User: A cysteine sits on a strand of my target, right where an 84-residue minibinder is modelled to dock. The target is antibiotic biosynthesis monooxygenase from an Acidobacteriota bacterium.

Target sequence: MPKKAEREIVCIAQFTAKHGKEDELIAALHSLMAPTHKEKGCIRYELNQNIDNPRVITFIEKFASKEDFDLHCNMPYIKAHFEKSPQWAALRPGAPPPATTTFAL

Starting binder: DEVDEDDTREYIRALARYIVDLAIRILPLRRAGDDDDDDERQMLINQFQFYFFQFEHLAEKHGNPDFPPLIPAAKRLYRIVLSQ

This is the structural model for those sequences.
Amino acid sequence: MPKKAEREIVCIAQFTAKHGKEDELIAALHSLMAPTHKEKGCIRYELNQNIDNPRVITFIEKFASKEDFDLHCNMPYIKAHFEKSPQWAALRPGAPPPATTTFAL
Amino acid sequence: DEVDEDDTREYIRALARYIVDLAIRILPLRRAGDDDDDDERQMLINQFQFYFFQFEHLAEKHGNPDFPPLIPAAKRLYRIVLSQ
Repeated sequence: MPKKAEREIVCIAQFTAKHGKEDELIAALHSLMAPTHKEKGCIRYELNQNIDNPRVITFIEKFASKEDFDLHCNMPYIKAHFEKSPQWAALRPGAPPPATTTFAL
Repeated sequence: DEVDEDDTREYIRALARYIVDLAIRILPLRRAGDDDDDDERQMLINQFQFYFFQFEHLAEKHGNPDFPPLIPAAKRLYRIVLSQ
């Protein structure tokens, strides 16, 4: 049976900025874009802000394979960011919603 | 700004809740074969994995006594979700 290693991976990663921390969260997340775009397996890595709630910030991500996605999640700059993200962000209750109206950053 | 230990604890708990909420949505969905129409279930699985990797890293590194029991439970849930 052939392996499914070549199926592209789409991920929608959502964060909610703490009140007054919107710009800091956006700057921190934005700083991840350049190194991520250099990853060979990165097809799409886009930062968006929710039009209806400016505190809701979303990455729309696409990677060439599950292996590439796993590699991205374990990059040192990704781990370093998540160690600091609680100072600027919380996660909204419940699972991330389906696509809503967003505004590209 | 200094990262507050309570903020970190709350964030890790929120990650755990996200993982559980996603698993609850994933497990009842019928696994599609090789059909591209399996997009919703697969997207939820990808989101689950994304938050699980964060949870595992932060919970292990943080060392707070509230989290050691959660790590094995989350790893069991991860295996169940991926075995589908």

How does the binder sit?

Reply: Its second helix lies against the strand bearing target Cys11 and against helical target residues such as Asp70 and Phe82. Its first helix follows the target from Ser85 into the loop through Pro96. Every structure and outcome here is computed rather than measured. Each variant changes the binder and is compared with the reference, the best design so far, initially the starting one.

User: How should the Asn46Ala variant rank against the reference?

Reply: Below it in predicted binding. Asn46, on the second helix, rests against target Ile9 and hydrogen-bonds to the backbone of Val10. With alanine, no reliable pose emerges. The amide probably helps locate the helix along the strand, which a methyl group cannot do.

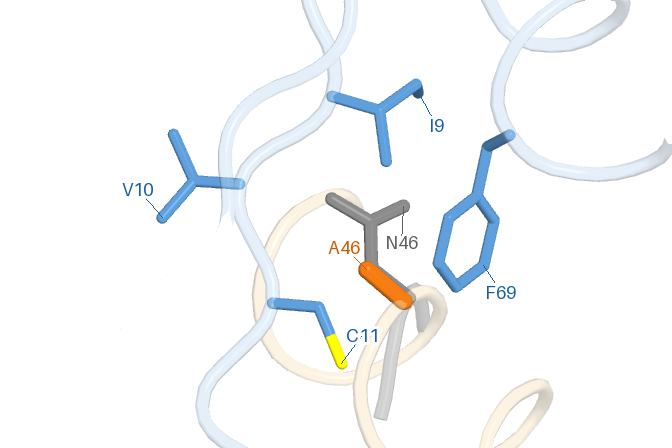
Asn46Ala laid onto the earlier pose near target Ile9, Val10 and Cys11, with the old side chain gray, the new one orange and target residues blue. In every panel, a dashed line is a polar contact in that particular model; the text counts only contacts that most of the models share.

User: Any binding penalty from Tyr11Phe, Gln54Met and Leu82Glu together?

Reply: None; the prediction is a bonus, and this becomes the reference. On the first helix, Phe11 gives up tyrosine's hydrogen bond to target Ser85 but packs against it, along with Pro86 and Ala89 through Leu91. On the second, Met54 keeps glutamine's contact with target Phe82 and adds Phe15. The binder's Glu82, on the third helix, only grazes target Lys66. Better nonpolar packing may explain the gain, though this variant cannot apportion credit.

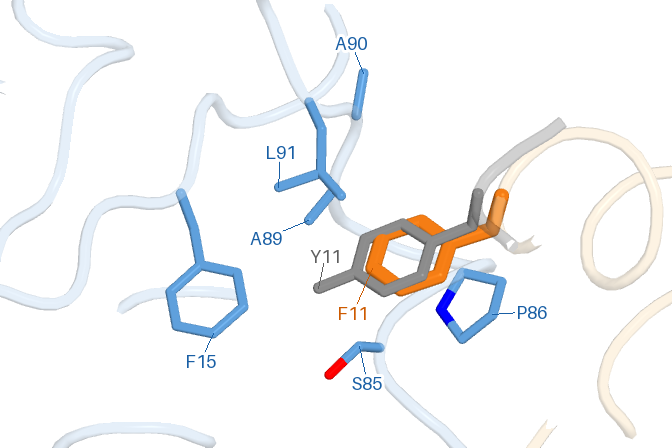
Tyr11Phe beside target Ser85, Pro86, Ala89, Ala90 and Leu91.

User: Would Phe11Glu, Arg25Phe and Gln47Trp strengthen the grip?

Reply: No, the predicted grip is far weaker, and the binder has no dependable placement. Glutamate puts a charge where Phe11 meets a largely nonpolar patch. Tryptophan replaces Gln47's hydrogen bond to the target's Ile12 backbone with bulk, while Arg25 only brushes target Ala95 beforehand. Any of these changes could contribute.

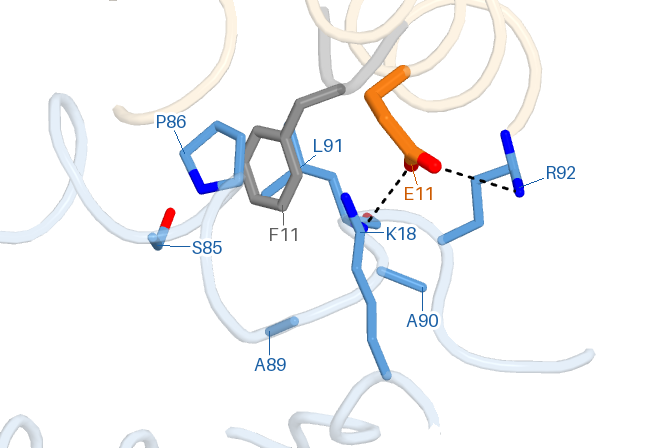
Phe11Glu near target Pro86, Ala89, Ala90 and Leu91.

User: Is the version with Asp7Glu, Phe11Asn and Asn46Asp a better binder than the reference?

Reply: No, it is predicted to be far poorer, and its docking is uncertain. Glutamate lengthens the side chain that forms a salt bridge with target Lys18, and asparagine removes the ring at position 11. Aspartate lacks the donor that Asn46 presumably offers the target's Val10 backbone. Their effects cannot be separated.

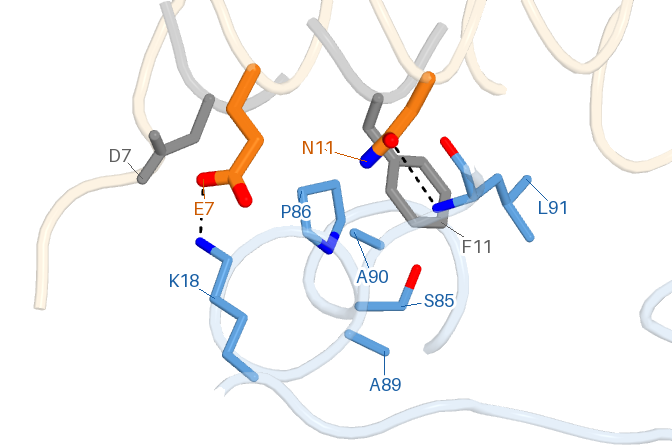
Phe11Asn and Asp7Glu near target Lys18, Pro86 and Leu91.

User: Would you expect Phe53Tyr to help the binder engage the target?

Reply: Yes, it should help according to the prediction, and it joins the reference. This second-helix ring still lies against target Asp70 and Cys73, and now hydrogen-bonds to Asp70 as well. The added hydroxyl seems to gain a polar partner without sacrificing packing.

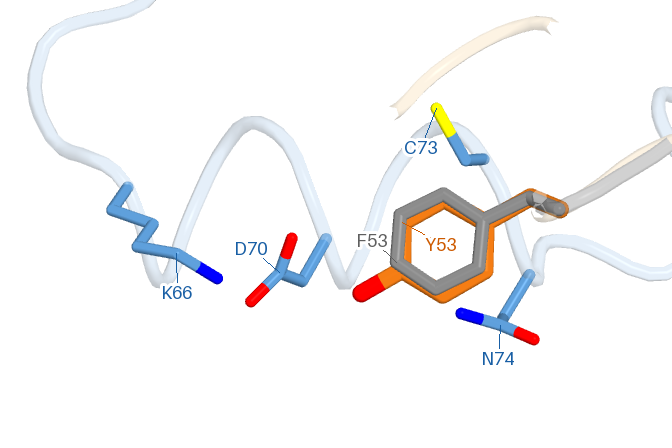
Phe53Tyr beside target Asp70, Cys73 and Asn74.

User: Where should Met43Leu rank against the reference?

Reply: Above it in predicted binding, so leucine is carried forward. Met43, on the second helix, only skims target Val10 and Ile12, whereas leucine settles against both and Cys11. Its branched, less flexible side chain probably fits the strand more snugly. Binder Arg25 also gains a hydrogen bond to the target's Pro96 backbone.

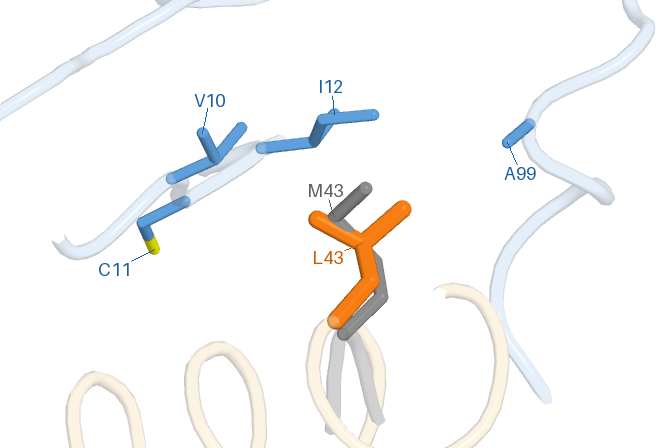
Met43Leu beside target Val10, Cys11 and Ile12.

User: Does Arg9Leu carry a binding penalty?

Reply: None is predicted, and no bonus either. Neither residue makes lasting contact with the target from this first-helix position, which likely explains why removing the charge matters so little. Arg9 stays.

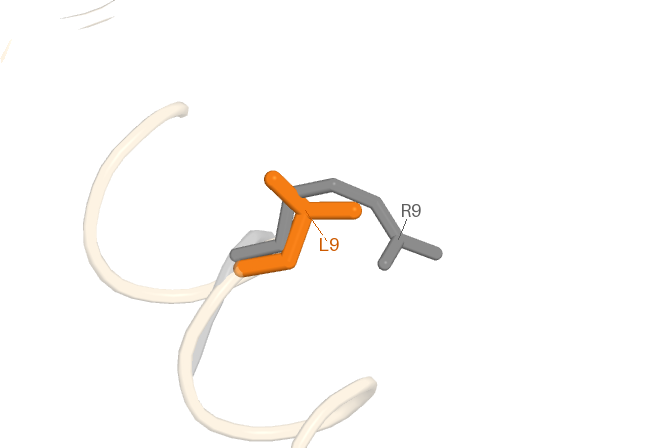
Arg9Leu, with no target residue close enough to draw.

User: Would Asp36Ala tighten the binder's hold?

Reply: No, predicted binding stays roughly where it is. Position 36 lies in a binder loop, and neither aspartate nor alanine steadily touches the target. The reference is unchanged.

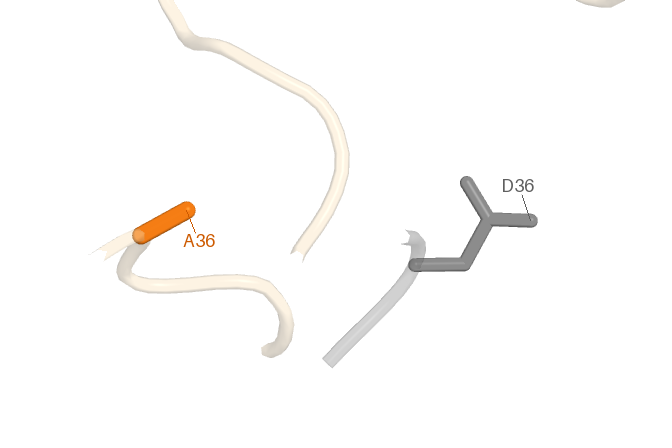
Asp36Ala, with the old binder laid onto the new pose and no target residue near enough to show.

User: Does Leu22Val make a better binder than the reference?

Reply: No, a far poorer one in the prediction. Leu22, on the first helix, packs against target Pro96, and the shorter valine loses that contact. Binder Asp21 also loses its packing on target Gly94, and Arg25 its bond to Pro96. Leucine's reach seems to hold this loop against the helix, and valine's lower helix propensity may add to the cost.

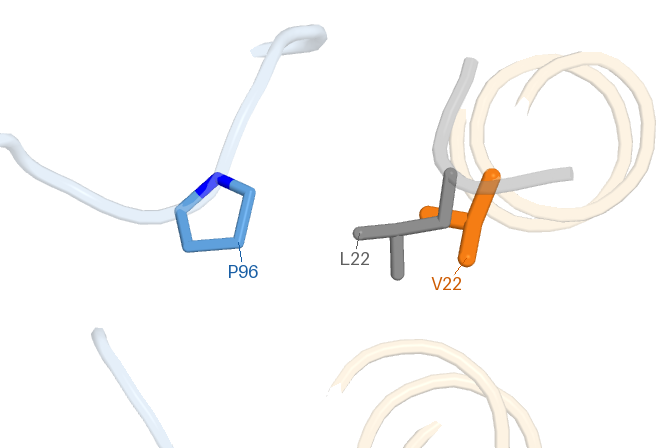
Leu22Val beside target Pro96.

User: Should Thr8Tyr, Leu15Trp and Leu43Phe help engagement?

Reply: No, they are predicted to hinder it severely, leaving no trustworthy pose. In the reference, Thr8 grazes target Pro86, Leu15 rests on Leu91, and Leu43 fits against Val10 through Ile12. Each change introduces a bulky ring, so crowding is plausible, but no single one can be blamed.

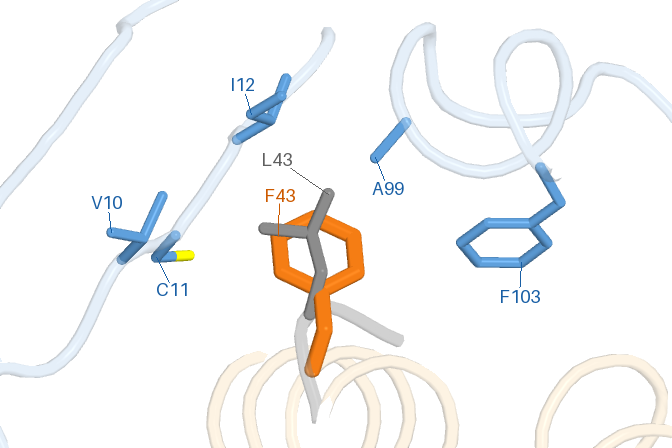
Leu43Phe near target Val10, Cys11, Ile12 and Phe103.

User: How does the variant with Leu43Tyr, Gln47Asp and Gln49Asp rank?

Reply: Far below the reference in predicted binding. Tyr43 loses leucine's fit along the target strand and merely brushes Val10. Asp47 keeps glutamine's contacts with target Ile12, and Asp49 trades packing on target Phe69 for a salt bridge with Lys66. The new charge pair apparently cannot offset the losses, though none of the changes is isolated.

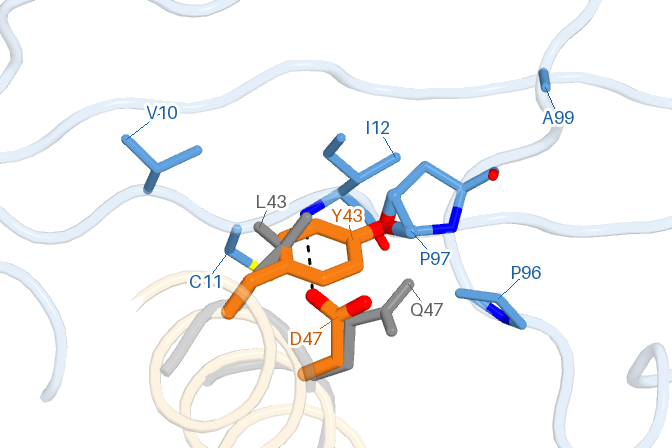
Leu43Tyr and Gln47Asp near target Val10, Cys11 and Ile12.

User: Any binding penalty from Tyr18Gln?

Reply: Yes, a predicted penalty. Tyr18, on the first helix, lies against target Gly94 and Pro96. Glutamine hydrogen-bonds to the Gly94 backbone but gives up that packing, and binder Arg25 loses its bond to Pro96. The ring's flat surface seems to be worth more here than the new polar link.

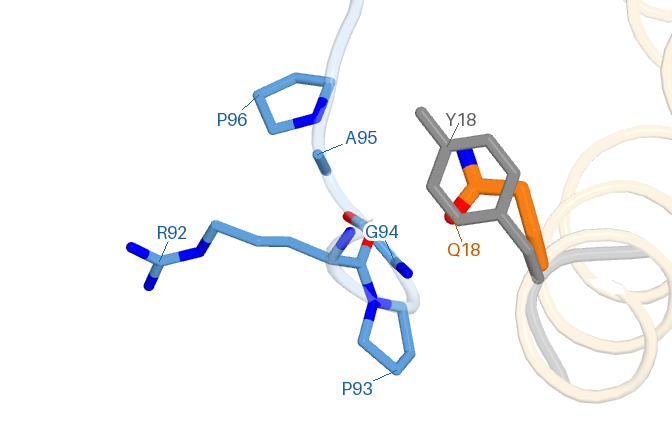
Tyr18Gln beside target Gly94, Ala95 and Pro96.

User: Would Phe50Val strengthen the grip on the target?

Reply: No, it greatly weakens the modelled grip. From the second helix, Phe50 reaches target Cys11, Ala13, Phe15 and Phe82, spanning strand and helix. Valine loses them all and touches Phe69 instead. It is probably too small to fill this hydrophobic hollow, and contacts as distant as binder Asp7 with target Pro86 also slip.

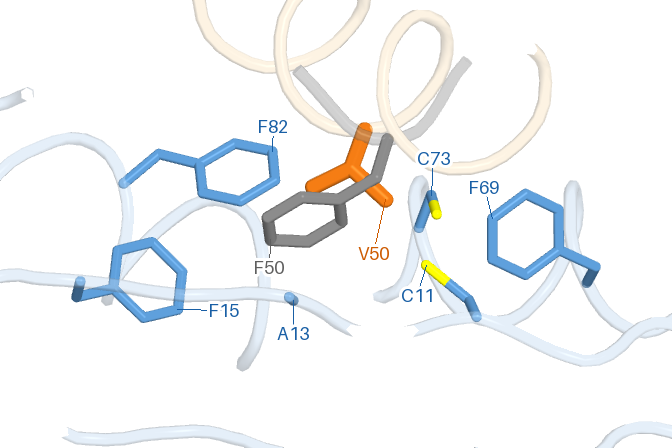
Phe50Val among target Cys11, Ala13, Phe15, Phe69 and Phe82.

User: Is the Met54Gln version a better binder than the reference?

Reply: No, it is computed to be much poorer. Restoring the starting glutamine keeps the contact with target Phe82 but loses Phe15. Methionine's flexible, nonpolar side chain likely suits these aromatic rings better than an amide does. This single change supports a role for Met54 in the earlier gain from Tyr11Phe, Gln54Met and Leu82Glu.

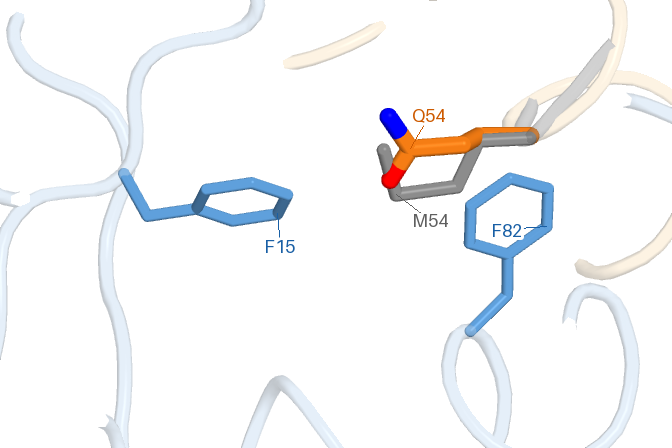
Met54Gln beside target Phe15 and Phe82.

User: Would you expect Tyr18Trp, Asp21Gln and Gln49Pro to help engagement?

Reply: No, the prediction has them hindering it greatly. Trp18 keeps target Pro96 but exchanges Gly94 for Pro97. Gln21 loses aspartate's hydrogen bond to the target's Gly94 backbone, and Pro49 retains only a glancing contact with target Phe69. Proline may also distort the second helix, although the individual costs are unknown.

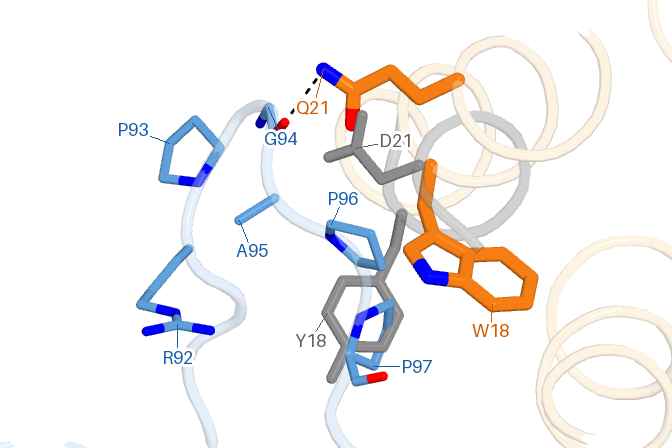
Tyr18Trp and Asp21Gln near target Gly94, Ala95, Pro96 and Pro97.

User: How should Tyr53His rank against the reference?

Reply: Below it in predicted binding. Histidine preserves the hydrogen bond to target Asp70 and the packing on Asp70 and Cys73, but loses the contact with Asn74 that tyrosine makes in the current reference. The bond alone seems insufficient, and the larger ring probably matters too.

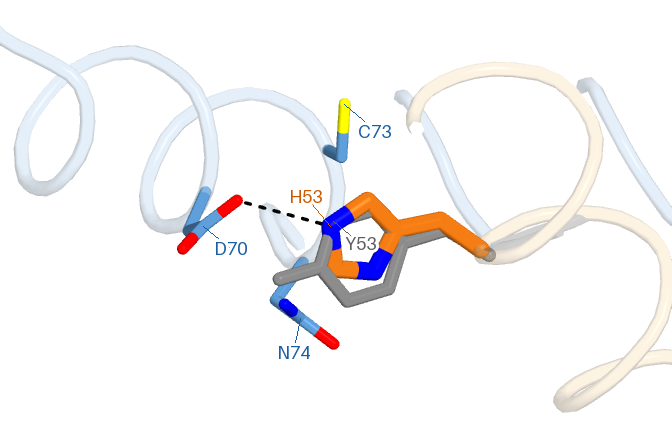
Tyr53His beside target Asp70, Cys73 and Asn74.

User: Is there a binding penalty from Asp7Arg?

Reply: Yes, a penalty is predicted. Asp7, on the first helix, forms a salt bridge with target Lys18. Arginine still touches target Pro86 but brings a positive charge close to that lysine, likely turning attraction into repulsion.

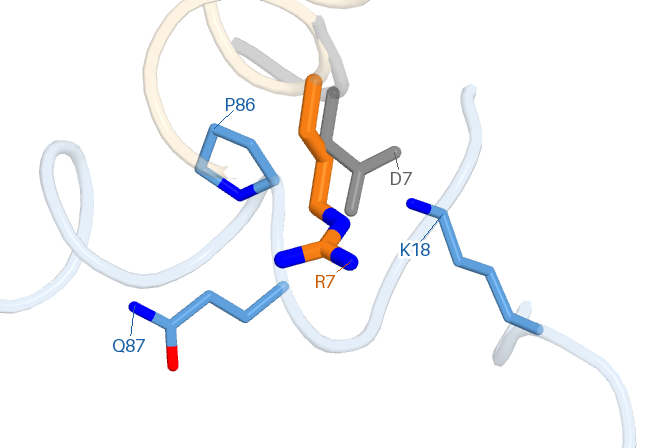
Asp7Arg near target Lys18, Pro86 and Gln87.

User: Would Tyr53Lys strengthen the binder's hold?

Reply: No, it weakens the predicted hold. Lysine could in principle pair with target Asp70, yet no such bridge appears. It keeps only the packing on Cys73, losing tyrosine's contacts with Asp70 and Asn74. A flexible charged chain seems a poor substitute for the ring and its hydroxyl.

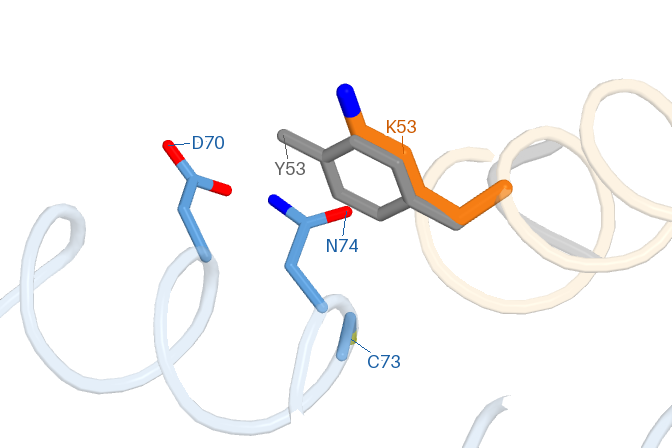
Tyr53Lys beside target Asp70, Cys73 and Asn74.

User: Do Glu2Ser, Tyr51Ile and Glu82Ser together make a better binder?

Reply: No, a poorer one by prediction. Ile51, on the second helix, cannot make tyrosine's hydrogen bond to the target's Gln14 backbone. Binder position 2 has no stable contact either way, and Ser82 loses only a faint touch on target Lys66. The missing hydrogen bond is a plausible cause, but it is not tested alone.

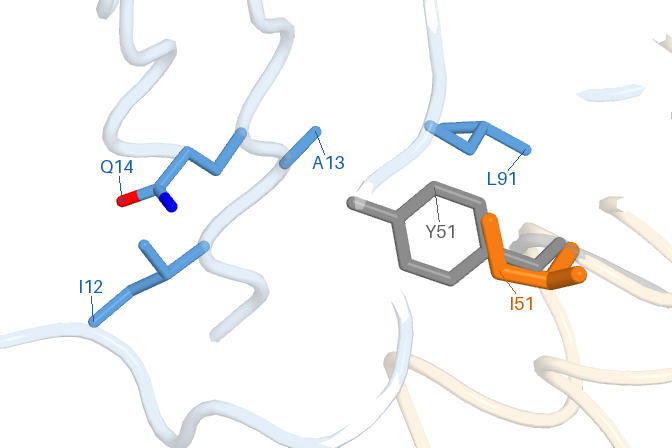
Tyr51Ile near target Ile12, Ala13, Gln14 and Leu91.

User: Which design comes out best, and what does this target want?

Reply: The best carries Tyr11Phe, Met43Leu, Phe53Tyr, Gln54Met and Leu82Glu. Its predicted binding is far better than the starting design's, and its interface is modelled with confidence.

Final binder: DEVDEDDTREFIRALARYIVDLAIRILPLRRAGDDDDDDERQLLINQFQFYFYMFEHLAEKHGNPDFPPLIPAAKRLYRIVESQ

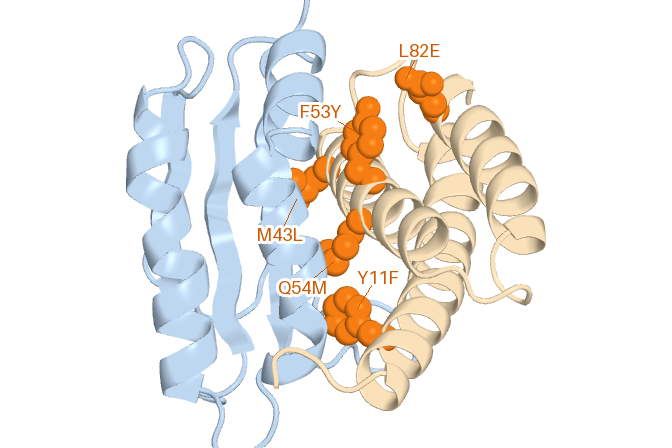
The whole final complex, with the target pale blue, the binder pale orange and side chains that differ from the start as orange spheres.

On the binder's second helix, the predictions favor well-fitted nonpolar side chains: Phe50 and Met54 against target Phe15 and Phe82, and Leu43 along Val10 through Ile12. They also favor Asn46's amide at the target's Val10 backbone, and tyrosine at position 53, which combines packing with a bond to target Asp70.

On the first helix, they favor Tyr18's ring and Leu22's reach at target Pro96, and a negative charge at position 7 opposite target Lys18. Binder Phe11 covers the patch around target Leu91, while binder Gln47 and Tyr51 bond to the target's strand backbone, though these positions change only in combinations. Binder His57 and Lys61 pair with target Glu83 but are never varied.

The predictions argue against shrinking binder positions 22, 46 or 50, putting glutamine at 18 or 54, histidine or lysine at 53, or arginine at 7. Less certainly, they discourage polar residues at 11 and aromatic rings at 43.